# Nanobody recognition of a CopG-family ribbon-helix-helix protein

The target was a CopG-family ribbon-helix-helix protein from a Candidatus Bathyarchaeota archaeon.

Target sequence: MLGYNLSSKSKKDTVIITVRLPRLYVEYLDKLVENSVFMSRGECVRFAIKELINEEFQRRSRSKNLMEG

Starting nanobody, numbered sequentially along the chain: QVQLVESGGGLVQAGGSLRLSCAASGNINPLDPRGWYRQTPGSQRELVATIVSSRFTDAGNTNYVDSVKGRFTISGDNAKNTVYLQMSSLKPEDTAVYYCNLLSLDLRSPKITKYWGQGTQVTVSS

Computed backbone of the complex, before any changes:
């Protein structure tokens, strides 16, 4: 597929990526889905990435506050 | 181990509101998924709502059974290891024993251990 794949435009503001994950991680995701914690593997991954972004954002905000004090 | 204690149940008229609480104690990971289930006599426990807490916000990821969407809200307080179920617009069919749970994950194997509270009765009269 080309780098500007039209499939990403068929969903508002989304892009498809492909990653290789350890089998154990995927088994955990599947158990969370089985217990209705998440609706899909994709939801699990999106939540984890949001947590990573929030962590970095809060770390930078705390560093700025210390520098300003 | 983990112990869960529900509170906040009781008798309420249809259209009313209740807030259930579930306090967790013991060896708790605040990020362990939590949930609420309900059960009527002669039936299996049914999912009501689940939450996975965020380390950075109080929101987290929530999921609800269709019959309670828009009426019930699950939320958490990580500092107190407590989850809540805010129930509004209650109907007689919401009458059940409500149980909270906690899913303990073992990173060394794909194992989930489920812990349950003792249950709290919710009775909605017409």
């Amino acid at each position: 597929m080309l780098g500007y794949n039209l499939s990403s435009k068929s969903k508002k503001d989304t892009v498809i990526i492909t990653v290789r994950l350890p089998r154990l991680y995927v088994e955990y995701l599947d158990k969370l889905v089985e217990n209705s914690v998440f609706m899909s593997r994709g939801e699990c991954v999106r939540f984890a990435i949001k947590e990573l972004i929030n962590e970095e954002f809060q770390r930078r905000s705390r560093s700025k506050n210390l520098m300003e004090g | 181990q983990v112990q869960l204690v529900e509170s906040g149940g009781g008798l309420v008229q249809a259209g009313g509101s209740l807030r259930l609480s579930c306090a967790a104690s013991g060896n708790i990971n605040p990020l362990d998924p939590r949930g609420w289930y309900r059960q009527t006599p002669g039936s299996q426990r049914e999912l009501v709502a689940t939450i996975v807490s965020s380390r950075f916000t109080d929101a987290g990821n929530t999921n609800y059974v269709d019959s309670v969407k828009g009426r019930f809200t699950i939320s958490g307080d990580n500092a107190k290891n407590t989850v809540y179920l805010q129930m509004s617009s209650l109907k007689p069919e919401d009458t059940a024993v409500y149980y909270c749970n906690l899913l303990s994950l073992d990173l060394r194997s794909p194992k989930i251990t489920k812990y349950w509270g003792q249950g709290t009765q919710v009775t909605v009269s017409s």

Nothing was tested at the bench: all structures and effects on binding are computed predictions.

## Design 1: L31H, V52M, S53L and I112M

In the starting nanobody, L31 in CDR1 had no persistent target contact. In CDR2, V52 rested against target V37, F38 and F47, while S53 grazed F47. In CDR3, I112 lay against target K31.

The design came out ahead in the prediction, and all four mutations were carried forward. M52 kept target F38 and F47 and traded V37 for L32, suggesting that its longer, flexible side chain suited this hydrophobic patch. The other three positions kept their contact patterns, and binder R55 lost a salt bridge to target E55. No single mutation could be credited.

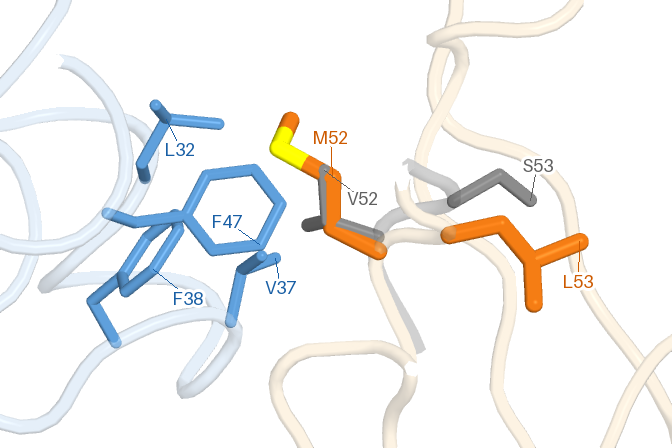
V52M and S53L near target L32, V37, F38 and F47, with old side chains in gray, new ones in orange and target residues in blue. In every panel, a dashed line is a polar contact in that particular model; the text counts only contacts that most of the models share.

## Design 2: P110W

P110, in CDR3 of the best design so far, lay against target L24 and E27. Predicted binding was essentially unchanged with tryptophan, and proline stayed.

W110 contacted target L24, Y25 and Y28, and its backbone hydrogen-bonded to K31. Binder M112 also reached target Y28, but the backbones of binder D106, L107 and S109 lost their hydrogen bonds to that tyrosine. Gains and losses may have cancelled.

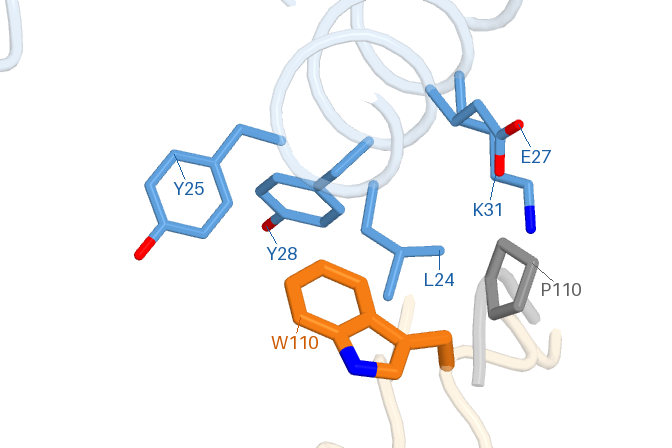
P110W with target L24, Y25, E27, Y28 and K31.

## Design 3: F56Y

The ring of F56 in CDR2 lay along target E51, N54, E55 and Q58. Adding a hydroxyl left predicted affinity about the same, and the mutation was not kept.

Y56 covered the same residues, so the shared ring probably mattered more than the hydroxyl. Elsewhere, binder L107 lost its backbone hydrogen bond to target Y28.

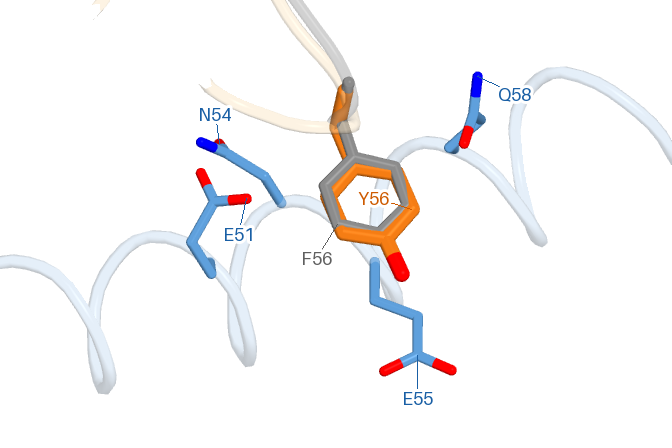
F56Y with target E51, N54, E55 and Q58.

## Design 4: S54Y, F56H, L105I and P110V

Binder S54 hydrogen-bonded to target E51, and F56 covered the helix from E51 to Q58. In CDR3, L105 brushed target L32, and P110 touched L24 and E27. The modelled interface deteriorated, and the set was dropped.

Y54 lay against target F47, K50 and E51 without the serine's hydrogen bond. H56 bonded to target E55 but otherwise touched only Q58. I105 met target Y28 and L32, and V110 added K31, while the CDR3 backbone bonds to Y28 disappeared. The added packing apparently fell short of the losses, though no mutation was isolated.

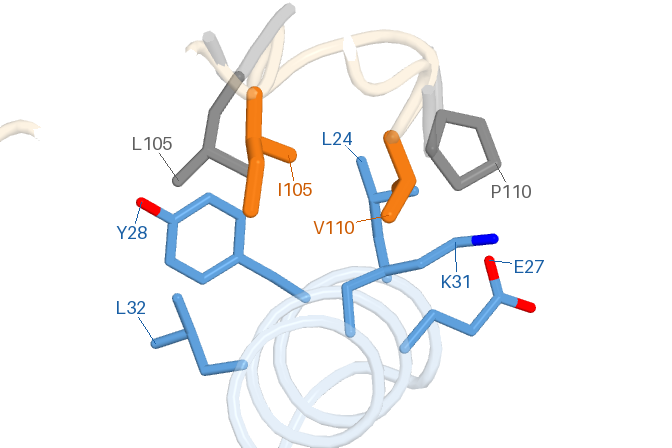
P110V and L105I with target L24, E27, Y28, K31 and L32.

## Design 5: L103A

L103 in CDR3 rested on target N35. Shortening it to alanine was predicted to destabilize the complex, so leucine stayed.

A103 made no lasting target contact. A methyl group was probably too short to reach N35, illustrating that a polar residue can offer useful packing surface.

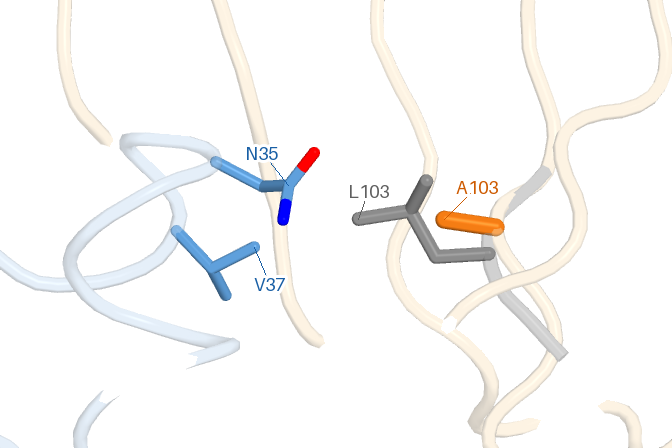
L103A with target N35 and V37.

## Design 6: D32N

D32 in CDR1 had no persistent contact with the target. With asparagine there, predicted affinity increased, and this became the best design so far.

Binder N32 also stayed clear of the target, but its neighbour H31 now lay against target F47 and E51 and hydrogen-bonded to E51. Removing a negative charge may have eased the loop's approach to the glutamate, or changed the loop's shape.

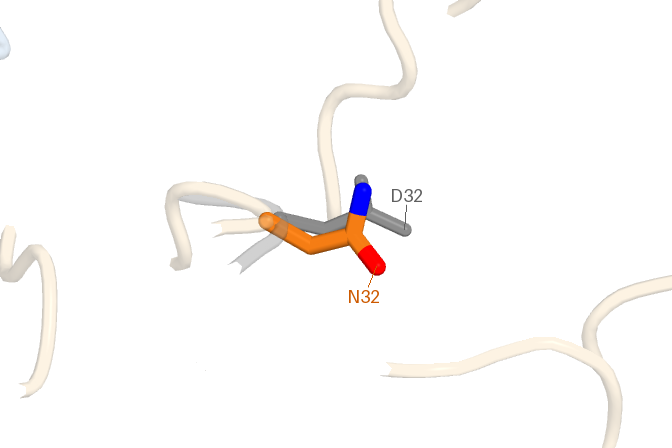
D32N, with no target residue close enough to be drawn.

## Design 7: D58N

D58 in CDR2 likewise made no regular target contact. The same substitution here left predicted binding about level and was not retained.

Binder N58 found no partner, and binder T57 lost touch with target N54. Removing an acidic group was evidently not helpful everywhere.

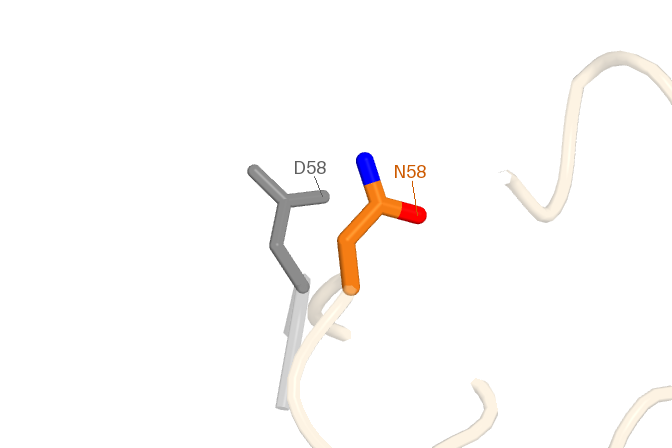
D58N, with no target residue near enough to be shown.

## Design 8: P33H, L53S, S54N and R108H

Binder P33 sat against target V37, L53 grazed F47 and E51, S54 hydrogen-bonded to E51, and R108 brushed Y28. The design came out far behind in the prediction and was discarded.

No reliable binding arrangement emerged, so new contacts could not be read. Replacing the compact proline or the small serine may have upset the fit, but the cause remained unresolved.

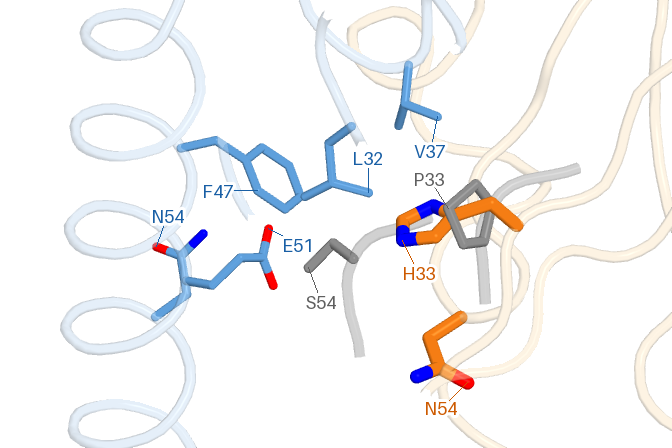
P33H and S54N with target L32, V37, F47, E51 and N54.

## Design 9: F56Y

Tyrosine was tried again, now alongside binder N32, with F56 still covering target E51, N54, E55 and Q58. The modelled interface neither improved nor deteriorated appreciably, and phenylalanine stayed.

Y56 preserved those contacts, again suggesting that either ring served. Binder D106 and S109 lost their backbone hydrogen bonds to target Y28 at no evident cost.

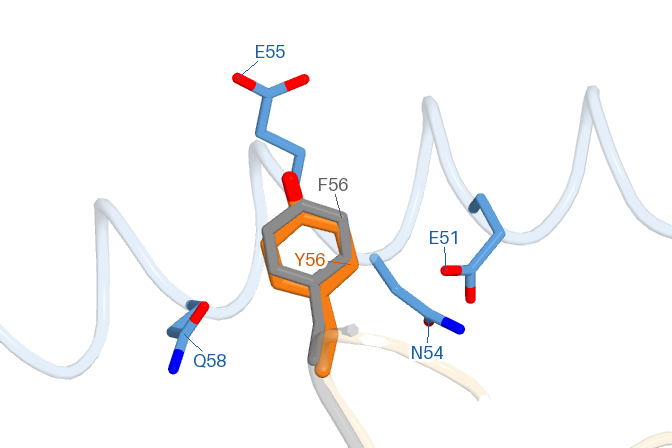
F56Y beside target E51, N54, E55 and Q58.

## Design 10: S109L

S109 in CDR3 hydrogen-bonded through its backbone to target Y28. Predicted binding was practically unchanged by leucine, which was not adopted.

L109 merely skimmed that tyrosine, and the hydrogen bond was gone. The bond may have contributed little, and the larger side chain found little surface to cover.

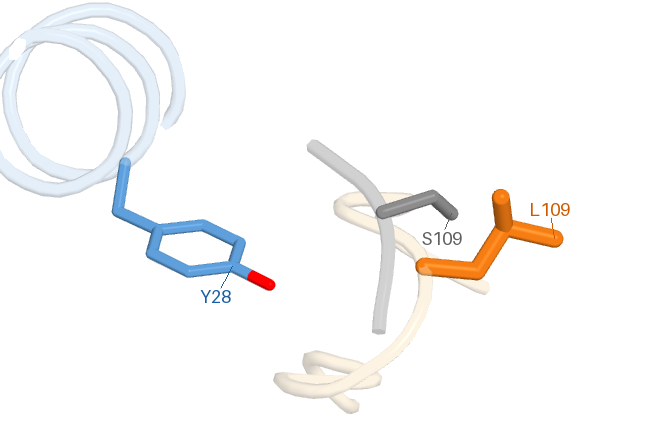
S109L with target Y28.

## Design 11: L53E, S54N, L105I and L107M

Binder L53 lightly touched target F47 and E51, and S54 bonded to E51. L105 rested on target Y28, to which the L107 backbone hydrogen-bonded. Predicted affinity decreased sharply, and none of the mutations was kept.

The complex could not be modelled with confidence. A glutamate near target E51 could have been repelled, although design 8 shared S54N and also fared badly.

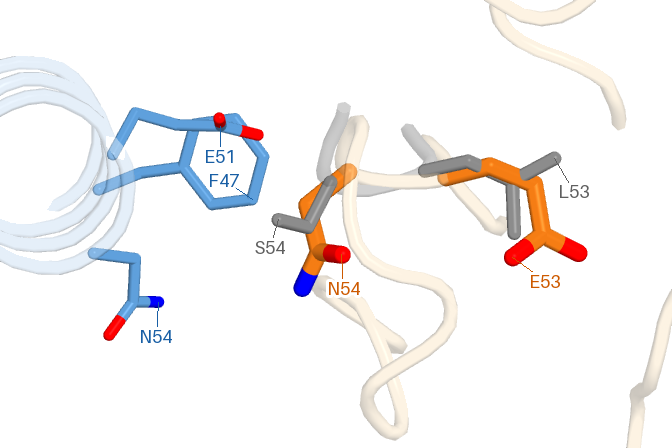
S54N and L53E with target F47, E51 and N54.

## Design 12: F56L

Binder F56 spanned target E51, N54, E55 and Q58. The leucine variant came out behind in the prediction and was set aside.

L56 reached only target N54 and E55, and binder T57 lost its contact with N54. Since tyrosine had been tolerated, this stretch of helix seemed to need a broad, flat ring more than hydrophobicity alone.

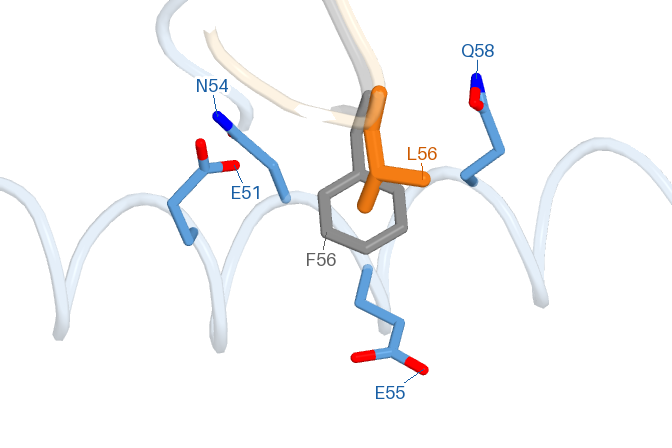
F56L with target E51, N54, E55 and Q58.

## Design 13: H31N, L53G, F56Q and L105R

Binder H31 touched target F47 and bonded to E51, while L53 grazed both. F56 covered the helix from target E51 to Q58, and L105 lay on Y28. Together the mutations were predicted to destabilize the complex severely, and they were dropped.

The nanobody's placement became uncertain. Losing rings and nonpolar surface in all three loops was a plausible cause, but the effects could not be separated.

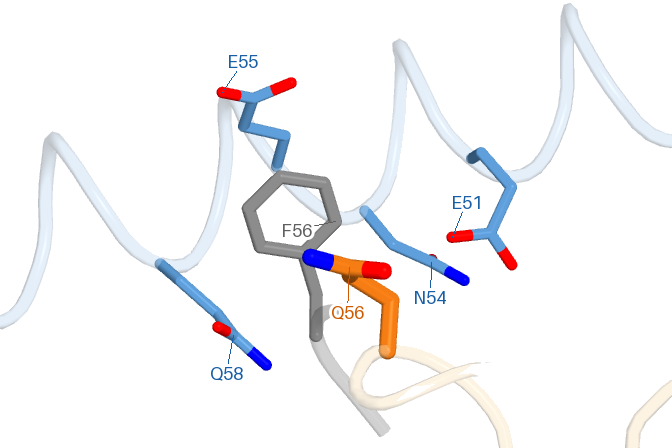
F56Q with target E51, N54, E55 and Q58.

## Design 14: P110Y

In the best design so far, P110 contacted target L24, E27 and Y28. Tyrosine made little difference to predicted affinity and was not carried forward.

Y110 touched only target L24, and binder D106 and S109 lost their backbone bonds to Y28. The contacts did not explain why these losses cost so little.

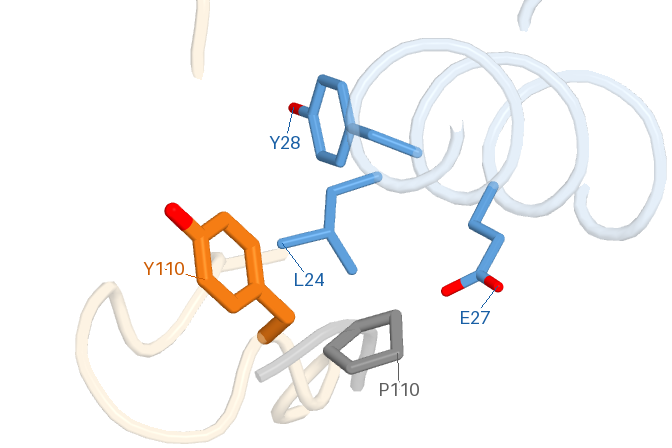
P110Y with target L24, E27 and Y28.

## Design 15: H31L, R55P, P110G and M112I

Binder H31 engaged target F47 and E51, and the R55 backbone also hydrogen-bonded to E51. P110 lay against target L24, E27 and Y28, and M112 against K31. Predicted binding was greatly reduced, and the set was discarded.

No dependable model of the complex resulted. Proline has no backbone NH and leucine no polar side chain, so target E51 may have lost partners, while glycine may have loosened CDR3.

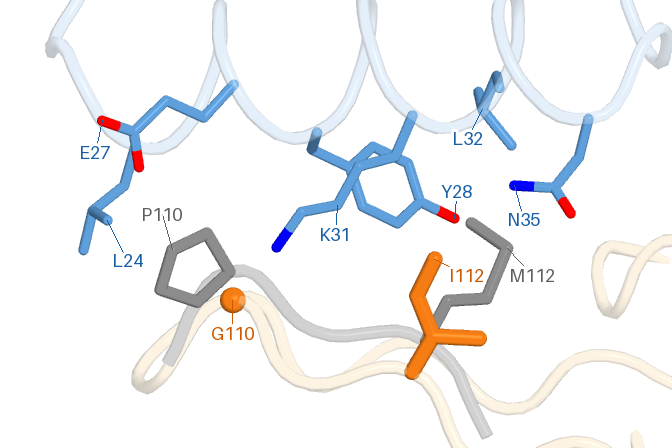
P110G and M112I with target L24, E27, Y28, K31, L32 and N35.

## Design 16: H31L, F56S, L105P and M112I

Binder H31 contacted target F47 and E51, F56 spanned E51 to Q58, L105 touched Y28, and M112 touched K31. The modelled interface deteriorated markedly, and the mutations were not kept.

L31 only grazed target F47, with no bond to E51. S56 hydrogen-bonded to target N54 but lacked the ring's coverage, and binder T57 lost its contact there. P105 and I112 kept their partners. The losses at binder positions 31 and 56 were the likeliest explanation, though neither was isolated here.

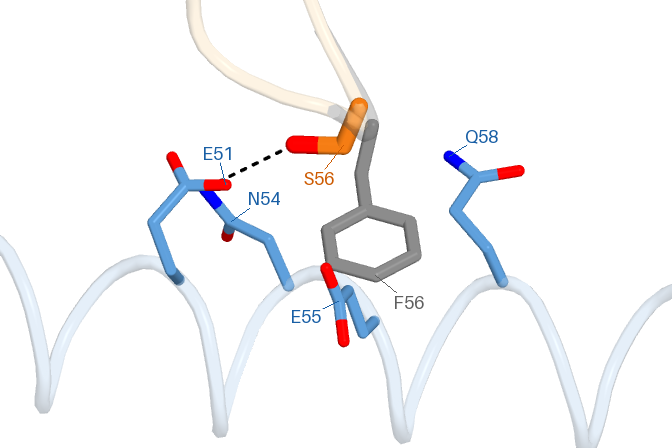
F56S with target E51, N54, E55 and Q58.

## Design 17: T50P, L53F, L105H and L107R

T50 in CDR2 rested on target S36 and hydrogen-bonded to its backbone. Binder L53 brushed target F47 and E51, while L105 and the L107 backbone engaged Y28. The design fell far behind in the prediction and was dropped.

Its binding geometry could not be established. Proline would remove the threonine hydroxyl and could distort the strand, but the other mutations may also have contributed.

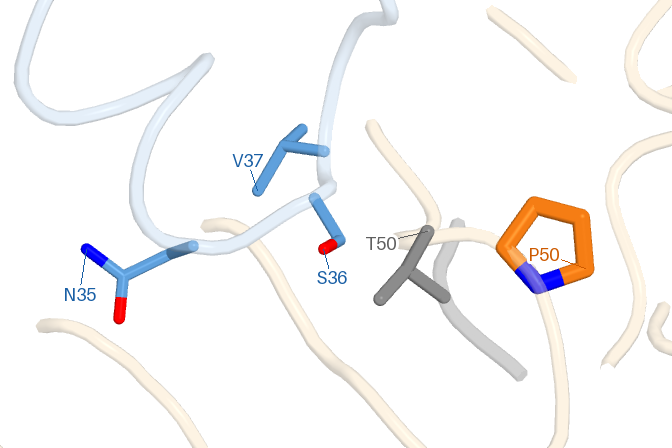
T50P, with the variant laid onto the earlier design's pose, beside target N35, S36 and V37.

## Design 18: P110W

Tryptophan again replaced binder P110, which now touched target L24, E27 and Y28 in the design carrying N32. Predicted binding was improved, and the mutation was kept.

W110 lay against target L24 and hydrogen-bonded to its backbone, while its own backbone bonded to K31. Binder D106 and S109 lost their bonds to target Y28. The bond to L24, probably from the indole NH, was seen neither with tyrosine nor in design 2 and may have tipped the balance. The benefit apparently depended on D32N, the only sequence difference from design 2.

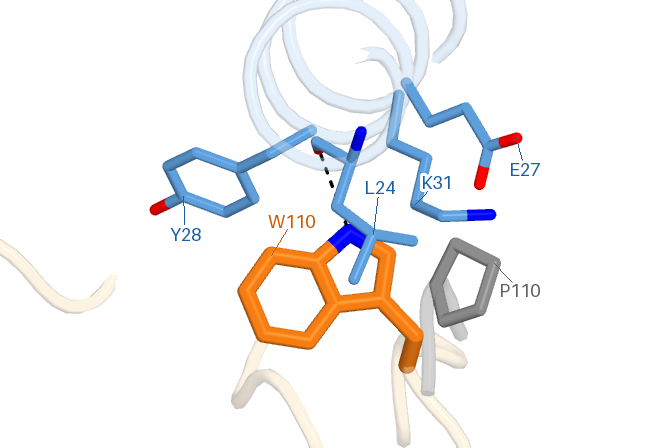
P110W with target L24, E27, Y28 and K31.

## The final design

Design 18 was the best overall, carrying L31H, D32N, V52M, S53L, P110W and I112M. It came out far ahead of the starting nanobody in the prediction, with a confidently modelled interface.

Final sequence: QVQLVESGGGLVQAGGSLRLSCAASGNINPHNPRGWYRQTPGSQRELVATIMLSRFTDAGNTNYVDSVKGRFTISGDNAKNTVYLQMSSLKPEDTAVYYCNLLSLDLRSWKMTKYWGQGTQVTVSS

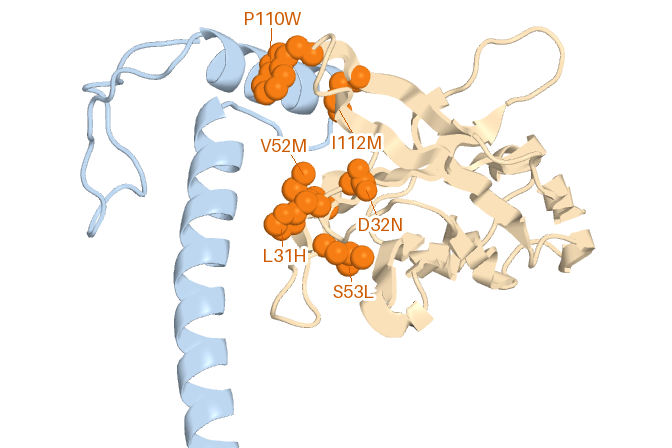
The whole final complex, with the target in pale blue, the binder in pale orange and side chains that differ from the start as orange spheres.

## What this target wants from a binder

The predictions favored nonpolar side chains against the target's hydrophobic patch: binder M52 on L32, V37, F38 and F47, with binder P33 on V37. Beside them, the small polar binder residues T50, N61 and N63 hydrogen-bonded to the target backbone at S36 and V37, although their individual contributions were untested.

Target E51 was served by hydrogen bonds from binder H31, S54 and the R55 backbone, with neutral asparagine preferred over aspartate at binder position 32. The helix from target E51 to Q58 favored phenylalanine or tyrosine at binder position 56.

In CDR3, the predictions favored leucine over alanine at 103 to reach target N35 and, with N32 present, tryptophan at 110 against target L24. Binder L105 and M112 supplied nonpolar cover for target Y28, with M112 also on K31. The CDR3 backbone bonds to Y28 appeared dispensable.

The predictions argued against shrinking binder positions 56 or 103. They also disfavored combinations that replaced partners of target E51 or put proline at binder positions 50, 55 or 105, though those mutations were never assessed alone.